Designing a nanobody against an ImmA/IrrE family metallo-endopeptidase

A single alanine on a helix lay at the heart of the site, where four residues of the starting nanobody converged on it. The target was a bacterial ImmA/IrrE family metallo-endopeptidase, or possibly one domain of it. All structures and effects described here came from a structural model, and remain plausible but untested predictions.

Target sequence: MDPVQVAADWGLKVAVEEFGDAARAVAAEYDPRLKTIRVNARVLGDRCDAAGTLAACVAHELYHHLEHIGCVRSRPGGRQREALADAYARRYFDLAVDPAQVRRTLER

Starting nanobody sequence: QVQLVESGGALVQPGGSLRLSCAASGFDFPGGYFRWYRQAPGKEREWVAGMIVRFGLGSYEDSVKGRFTISRDDARNTVYLQMNSLKPEDTAVYYCNVGEDPGYWGQGTQVTVSS

A model of the two together, with the target as the first chain:
């Protein structure tokens, strides 16, 4: 499955934006109010495969949409929640780029 | 070897339209994040628009939203910037870019908006 097409099928917009300095280590975010997945332009600039990187970010944020609409349980403790989003992305999409790798790149 | 060649810059009157082209070679075009930058005399180069080619996903700097449109022609490995409702403050050399540090840049194409 193509995560960008799945986002569209679920009525979600995908946008690329410059995140502010306080969020420079954030790869992407899900905004339920605007039904939007935002991807930090910073993660795309260093990539040989910017399209693959975008797809990995979107797949991860689709999990947070499923949490929002009640299709999966929301869990406390951000690290476990993010690991579940990465596991979802890897399990249900054929990704060229590992979503956990994208976050590690931003921490450098 | 990556090459980017910009074209389409011209002198136009305020309110006019212009389409810039960036022809790419030596690069995985669908995987690319192509960006347009511009630089006016005495100013820093600023980002204008970008596109993730595979998804046709465009993004824009606030001052050009609604006036500029980025698009692609996959058969020609070319990205376009359609500029409508041009203003004198759009006067600049426009550059196409892909990658970072150091990235690949074209030579630039001059756009002048003047009466």
């Amino acid at each position: 499955m193509d995560p960008v097409q799945v986002a569209a099928d679920w009525g979600l917009k995908v946008a690329v934006e410059e995140f502010g300095d306080a969020a420079r280590a954030v790869a992407a975010e899900y905004d339920p109010r605007l039904k939007t997945i935002r991807v930090n332009a910073r993660v795309l600039g260093d990539r040989c495969d910017a399209a693959g990187t975008l797809a990995a970010c979107v797949a991860h944020e689709l999990y947070h949409h499923l949490e929002h609409i009640g299709c999966v349980r929301s869990r406390p403790g951000g690290r476990q929640r993010e690991a579940l989003a990465d596991a979802y992305a890897r399990r249900y999409f054929d990704l060229a780029v590992d979503p956990a790798q994208v976050r590690r790149t931003l921490e450098r | 070897q990556v090459q980017l060649v910009e074209s389409g810059g011209a002198l136009v009157q305020p309110g006019g339209s212009l389409r810039l082209s960036c022809a790419a070679s030596g690069f995985d075009f669908p995987g690319g994040y192509f960006r347009w930058y511009r630089q006016a005399p005495g100013k820093e180069r600023e980002w204008v628009a970008g596109m993730i080619v595979r998804f046709g996903l465009g993004s824009y700097e606030d001052s050009v939203k609604g006036r500029f449109t980025i698009s692609r022609d996959d058969a020609r490995n070319t990205v376009y910037l359609q500029m409508n409702s041009l203003k004198p403050e759009d006067t600049a050399v426009y550059y196409c870019n892909v990658g970072e540090d150091p990235g690949y840049w074209g030579q630039g194409t001059q756009v002048t908006v003047s009466s």

Numbering runs sequentially along each chain, without an antibody scheme. The central alanine was target Ala51. In the binder's CDR1, Gly31 made backbone hydrogen bonds with target Ala50 and Ala51, and Tyr33 rested on target Leu44. In CDR2, Ile52, Arg54, Phe55 and Leu57 shared a nonpolar patch formed by target Val4, Val14, Leu44, Ala51 and Leu54. In CDR3, Glu100 lay against target Gly45.

The first design combined R35P in CDR1 with D101I in CDR3, and its predicted binding was a loss relative to the start. Neither original residue had a steady contact, and the variant could not be placed reliably on the target. The contacts did not explain this, although proline can disrupt a strand.

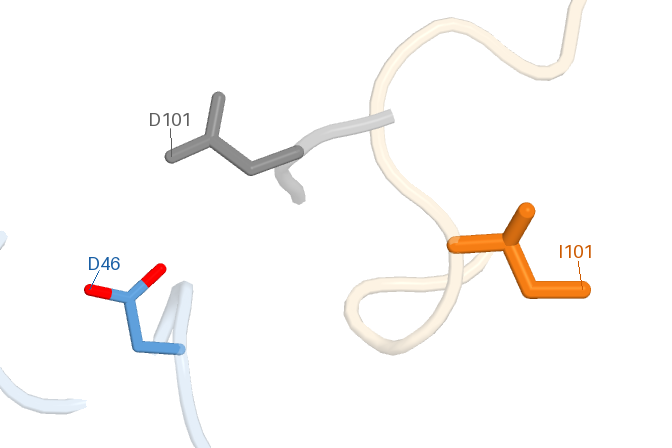
D101I near target Asp46, overlaid on the earlier pose, with the old side chain gray, the new one orange and target residues blue. Each close-up shows one of several predicted models, with close polar atoms joined by dashes; the text goes by what most predictions agree on, which may be fewer bonds.

Y33M and F55L were evaluated together, and the prediction was unfavorable. Binder Tyr33 had covered target Leu44, and binder Phe55 had covered target Val4, Ala51 and Leu54. With both rings gone, no dependable pose emerged, perhaps because aliphatic side chains offered less flat surface.

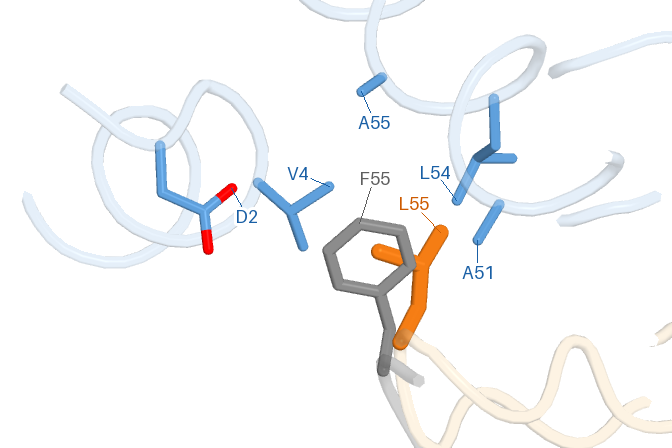
F55L overlaid on the earlier pose, with target Asp2, Val4, Ala51, Leu54 and Ala55.

P30L, in CDR1, registered as a possible loss of predicted affinity. Binder Pro30 had only grazed target Ala51, yet the leucine variant found no convincing pose. The proline may have helped shape the loop.

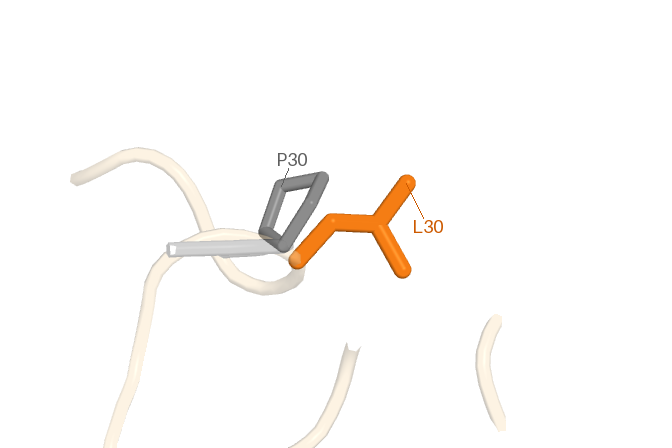
P30L, with no target residue near enough to draw.

Next to the starting design, the variant with F55Y and G99R was predicted to bind better. Binder Tyr55 kept the ring's contacts with target Val4, Ala51 and Leu54, and also touched and hydrogen-bonded to target Asp2. Tyrosine seemed suited to a greasy patch with an acidic rim. Arg99 in CDR3 only brushed target Gly45 and Cys48, while binder Tyr33 reached Gly45 and binder Arg35 bonded to its backbone. Both replacements were carried forward, their separate shares unknown.

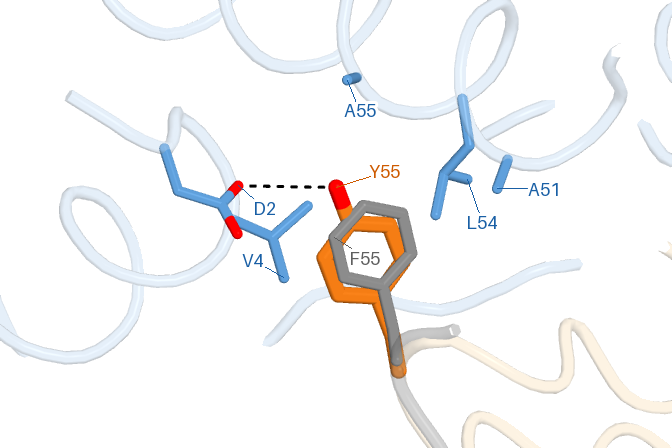
F55Y with target Asp2, Val4, Ala51, Leu54 and Ala55.

For L57W with E100S, the predicted result was a large loss relative to the best design so far. Binder Leu57 had rested on target Val14, and binder Glu100 had sat near the like charge of target Asp46. The variant had no reliable pose. Removing that repulsion should have helped, so the bulk of tryptophan was the likelier problem.

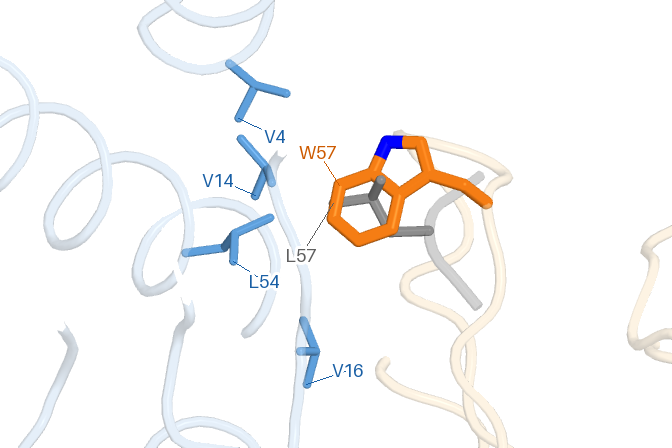
L57W with target Val4, Val14, Val16 and Leu54.

I52V was evaluated alone, and the prediction was favorable. Binder Ile52 had touched target Leu44, Ala50 and Ala51, whereas valine touched Ala51 and Leu54. Binder Tyr33 lost its contact with target Gly45. Shedding one carbon may have let CDR2 settle more comfortably against the helix, and Val52 was kept.

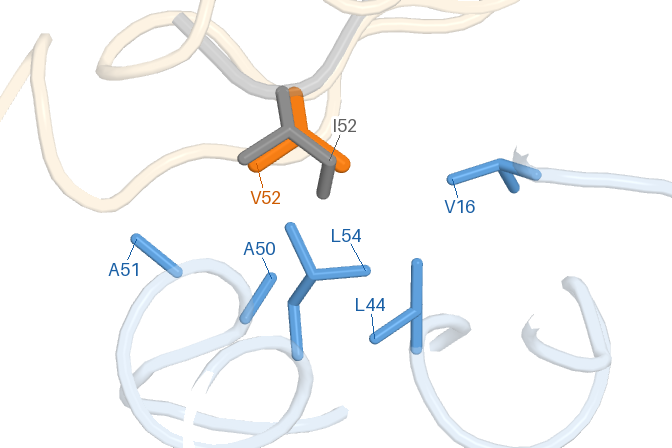
I52V with target Val16, Leu44, Ala50, Ala51 and Leu54.

The combination Y33V, R35L, R54T and P102R pointed to a large drop in predicted affinity. Binder Tyr33 had spanned target Val16, Ala41 and Leu44, while binder Arg35 met target Gly45 and binder Arg54 met target Ala51. Pro102 in CDR3 had no steady partner. No trustworthy pose remained, plausibly because three contacting side chains shrank at once.

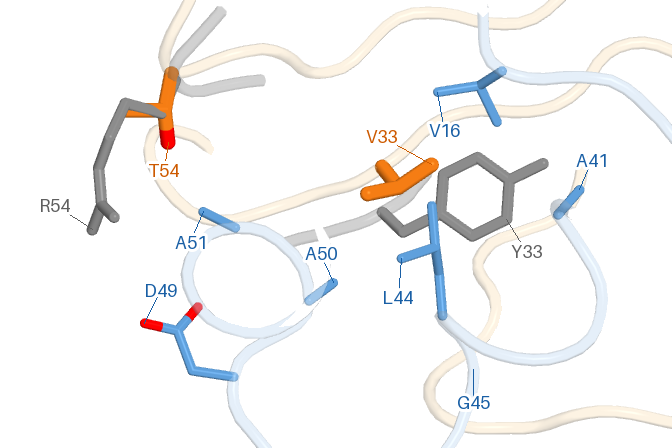
Y33V and R54T with target Val16, Ala41, Leu44, Gly45 and Ala51.

The P102T variant was predicted to bind about as well as the best design so far. Neither proline nor threonine made lasting contact with the target, and the replacement was not kept.

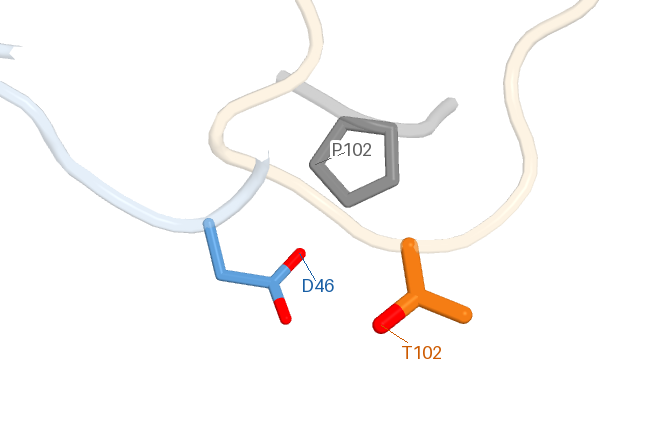
P102T near target Asp46.

For Y33F with L57I, computed binding showed a gain over the best design so far. Binder Phe33 touched target Val16, Ala41 and Leu44 just as tyrosine had, so a hydroxyl seemed unnecessary among these nonpolar neighbors. Binder Ile57 kept leucine's contacts with the target's strand residues Val14 and Val16 but left Leu54. No new contact accounted for the gain, and both replacements went forward.

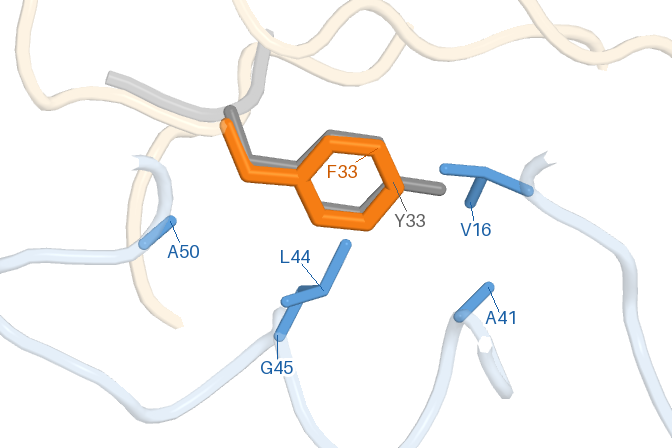
Y33F with target Val16, Ala41, Leu44, Gly45 and Ala50.

G31W, R35N, I57W and G58M were assessed together, and the prediction was strongly unfavorable. Binder Gly31 had bonded to the backbone of target Ala50 and Ala51, and binder Arg35 to that of target Gly45. Binder Ile57 had covered target Val14 and Val16, while binder Gly58 had no steady contact. The model found no credible pose. Crowding by the tryptophans or loss of arginine's reach could each have contributed.

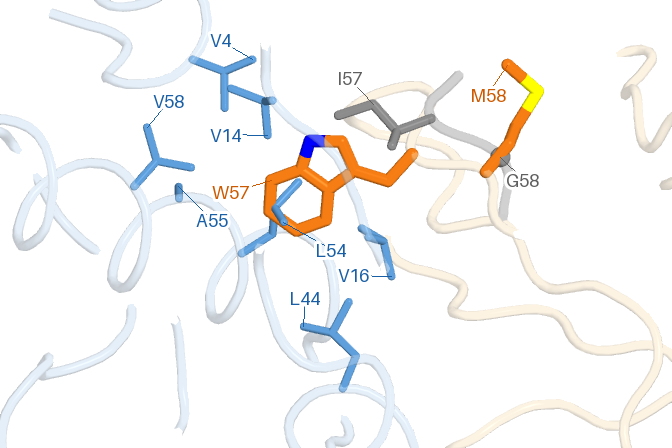
I57W and G58M overlaid on the earlier pose, with target Val4, Val14, Val16 and Leu54.

P30I with G31N appeared to leave predicted affinity about unchanged. Binder Ile30 grazed target Ala51 as proline had, so proline was not indispensable there. Binder Asn31 preserved the backbone bonds to target Ala50 and Ala51 and added packing on Ala51, showing room for a modest side chain. Neither was kept.

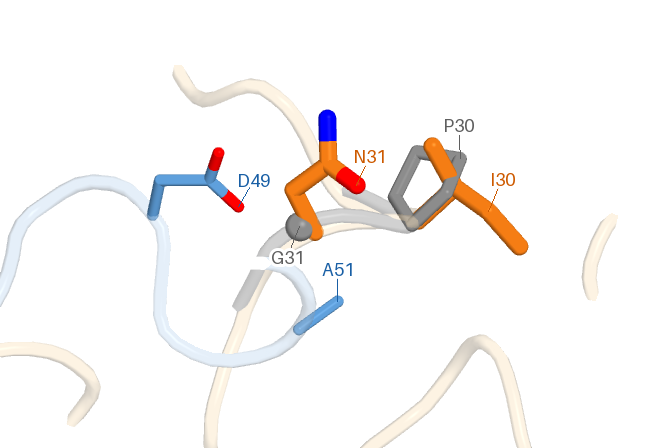
G31N and P30I with target Asp49 and Ala51.

Against the best design so far, the variant with R35Y, V52L, R54Y and R99I was predicted to bind far worse. On the target, binder Arg35 had held the Gly45 backbone, Val52 had touched Ala51 and Leu54, Arg54 had touched Ala51, and Arg99 had touched Cys48. No reliable pose survived. Removing three arginines beside several target aspartates may have hurt, as may enlarging position 52.

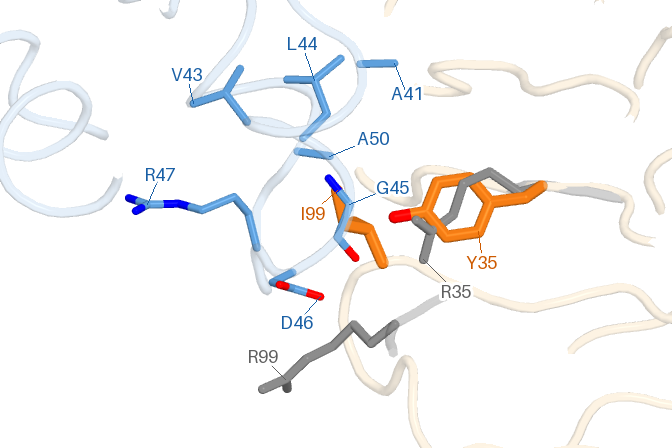
R99I and R35Y overlaid on the earlier pose, with target Leu44, Gly45, Asp46 and Arg47.

For G31S, G32K, R99Q and E100V, the predicted result was a large gain over the best design so far. Binder Ser31 retained the backbone bonds and added contact with target Asp49. Where binder Gly32 had merely brushed target Ala50, lysine hydrogen-bonded to the backbone of target Cys48. Binder Gln99 lay along target Asp46, Arg47 and Cys48, where arginine had touched only Cys48. Binder Val100 scarcely reached Cys48, but removed the negative charge beside target Asp46. Together they seemed to fit this acidic stretch better, and all four were carried forward.

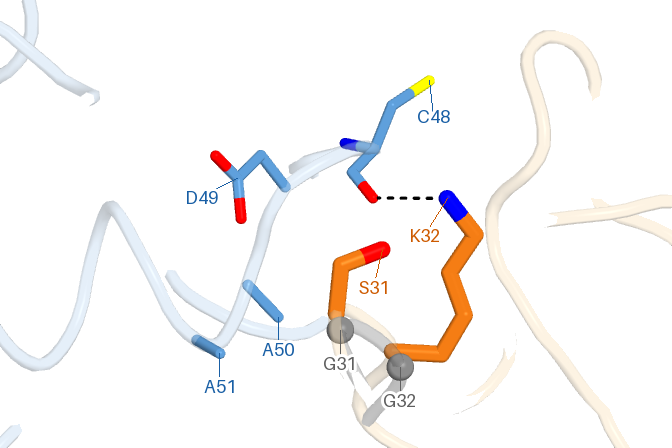
G31S and G32K with target Cys48, Asp49, Ala50 and Ala51.

F33Y with Y55L drew a strongly unfavorable prediction. Binder Phe33 had covered target Val16, Ala41, Leu44 and Gly45, and binder Tyr55 had linked target Asp2 to the nonpolar patch. The variant could not be positioned with confidence. Earlier designs had held a pose with Tyr33, so suspicion fell mainly on Leu55, which lacked both ring and hydroxyl.

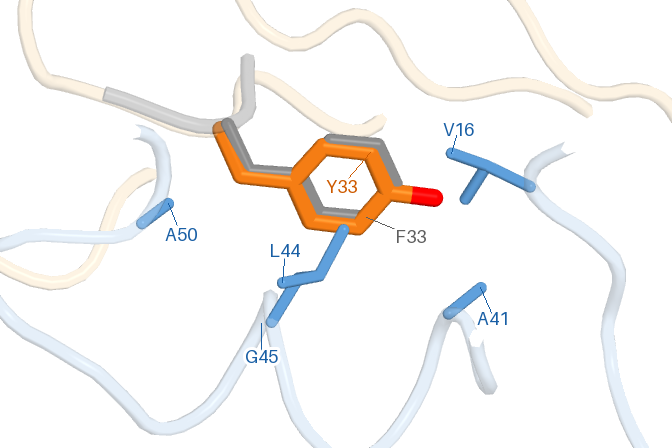
F33Y with target Val16, Ala41, Leu44, Gly45 and Ala50.

The set P30L, S31D, F33Y and I57T signaled a large loss of predicted affinity. Binder Leu30 still grazed target Ala51, and binder Asp31 kept the backbone bonds but brought a like charge close to target Asp49. Binder Tyr33 missed target Ala41, and the smaller, polar Thr57 left target Val16 and hardly touched Val14. Binder Lys32 gained packing on target Cys48, but Gln99 lost both that residue and Arg47. Repulsion and thinner nonpolar contact probably combined.

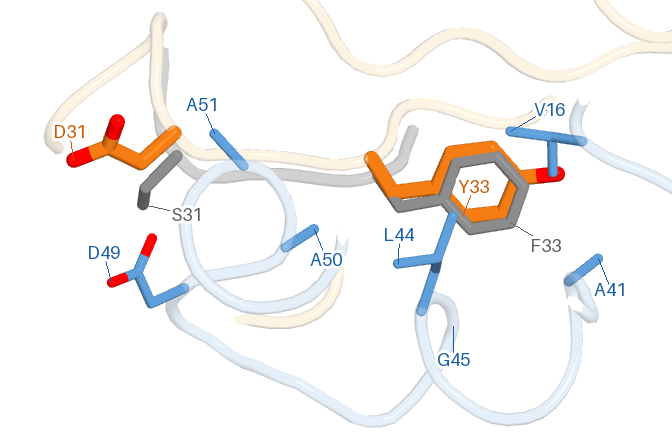
F33Y and S31D with target Val16, Ala41, Leu44, Gly45 and Asp49.

With S31N, F34M, R54A and Q99R, the nanobody was predicted to bind about as well as the best design so far. Binder Asn31 added a hydrogen bond to target Asp49, and binder Asp101 reached target Cys48. However, binder Ala54 kept only a faint touch on target Ala51, and binder Arg99 retained only target Arg47. Binder position 34 had no steady contact either way. Gains and losses may have cancelled, and nothing was kept.

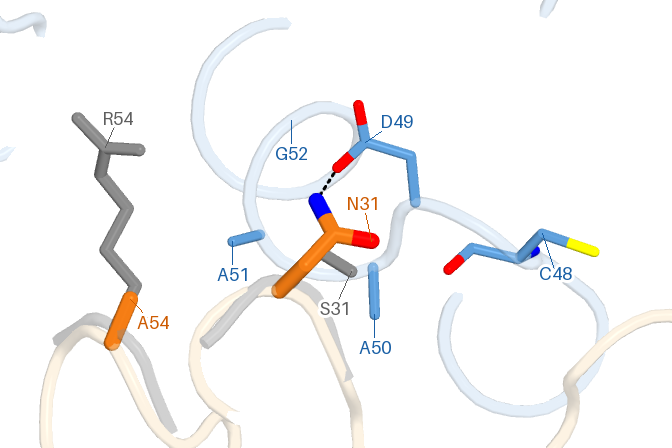
S31N and R54A with target Cys48, Asp49, Ala50 and Ala51.

For P30R, S31D, F33Y and Q99R, computed binding was a loss relative to the best design so far. Binder Arg30, Tyr33 and Arg99 touched the same target residues as their predecessors. The clearest difference was binder Asp31 beside target Asp49, which again suggested repulsion, though a hydroxyl in the nonpolar surroundings of position 33 may also have mattered.

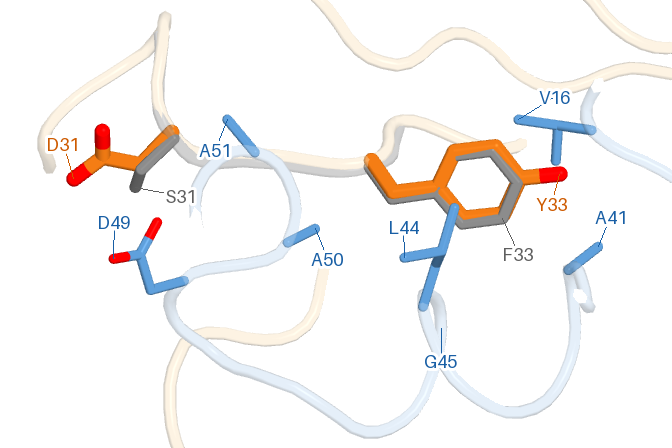
F33Y and S31D with target Val16, Ala41, Leu44, Gly45 and Asp49.

R35H and Q99Y were evaluated together, and the prediction was strongly unfavorable. Binder Tyr99 kept glutamine's contacts with target Asp46, Arg47 and Cys48. Binder His35 lost the hydrogen bond to target Gly45 and scarcely reached it, while binder Phe33 lost target Val16. Histidine was probably too short to stand in for arginine.

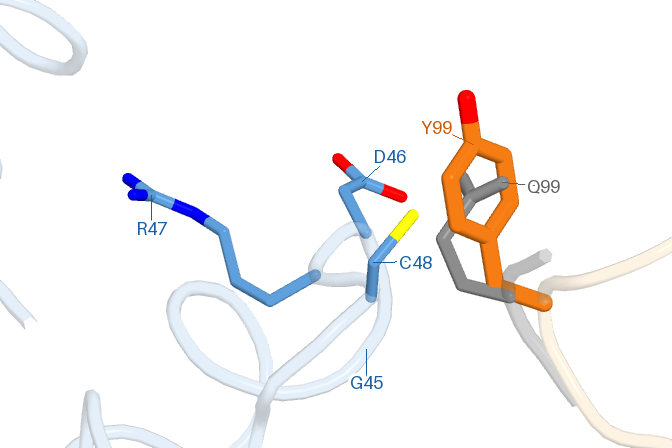
Q99Y with target Gly45, Asp46, Arg47 and Cys48.

The best design overall carried G31S, G32K, Y33F, I52V, F55Y, L57I, G99Q and E100V. It had a confidently modelled interface and was predicted to bind far better than the start. Binder Ser59 also touched target Val16, and framework Trp47 touched target Glu18.

Final nanobody sequence: QVQLVESGGALVQPGGSLRLSCAASGFDFPSKFFRWYRQAPGKEREWVAGMVVRYGIGSYEDSVKGRFTISRDDARNTVYLQMNSLKPEDTAVYYCNVQVDPGYWGQGTQVTVSS

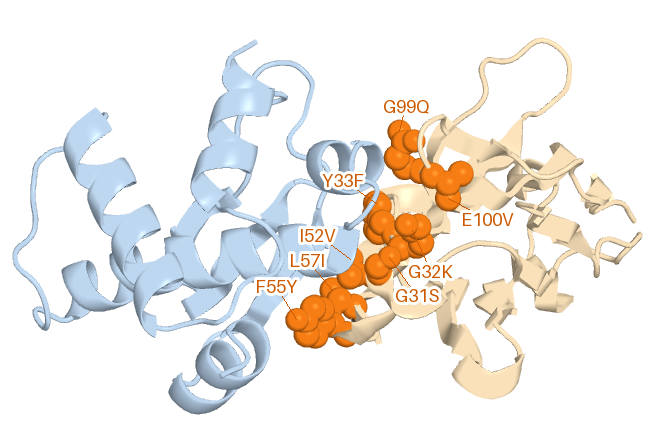
The final complex, with the target pale blue, the binder pale orange and side chains that differ from the start as orange spheres.

On the target's nonpolar patch, the predictions favored phenylalanine at binder position 33 over Val16, Ala41 and Leu44, a compact valine at 52 against Ala51 and Leu54, and isoleucine at 57 on Val14 and Val16. Tyrosine at 55 covered the patch while bonding to target Asp2.

Along the target's stretch from Gly45 to Ala51, they favored hydrogen bonds to the backbone, made by binder Arg35, Lys32 and the main chain of a modest, uncharged residue at 31, such as serine or asparagine. Glutamine at 99 and an uncharged residue at 100 completed that side. They disfavored acidic residues beside target Asp46 or Asp49, loss of the ring at 33 or 55, tryptophan or threonine at 57, and every replacement tried for Arg35. Most of these preferences were inferred from combined replacements, and only that for Val52 was shown in isolation.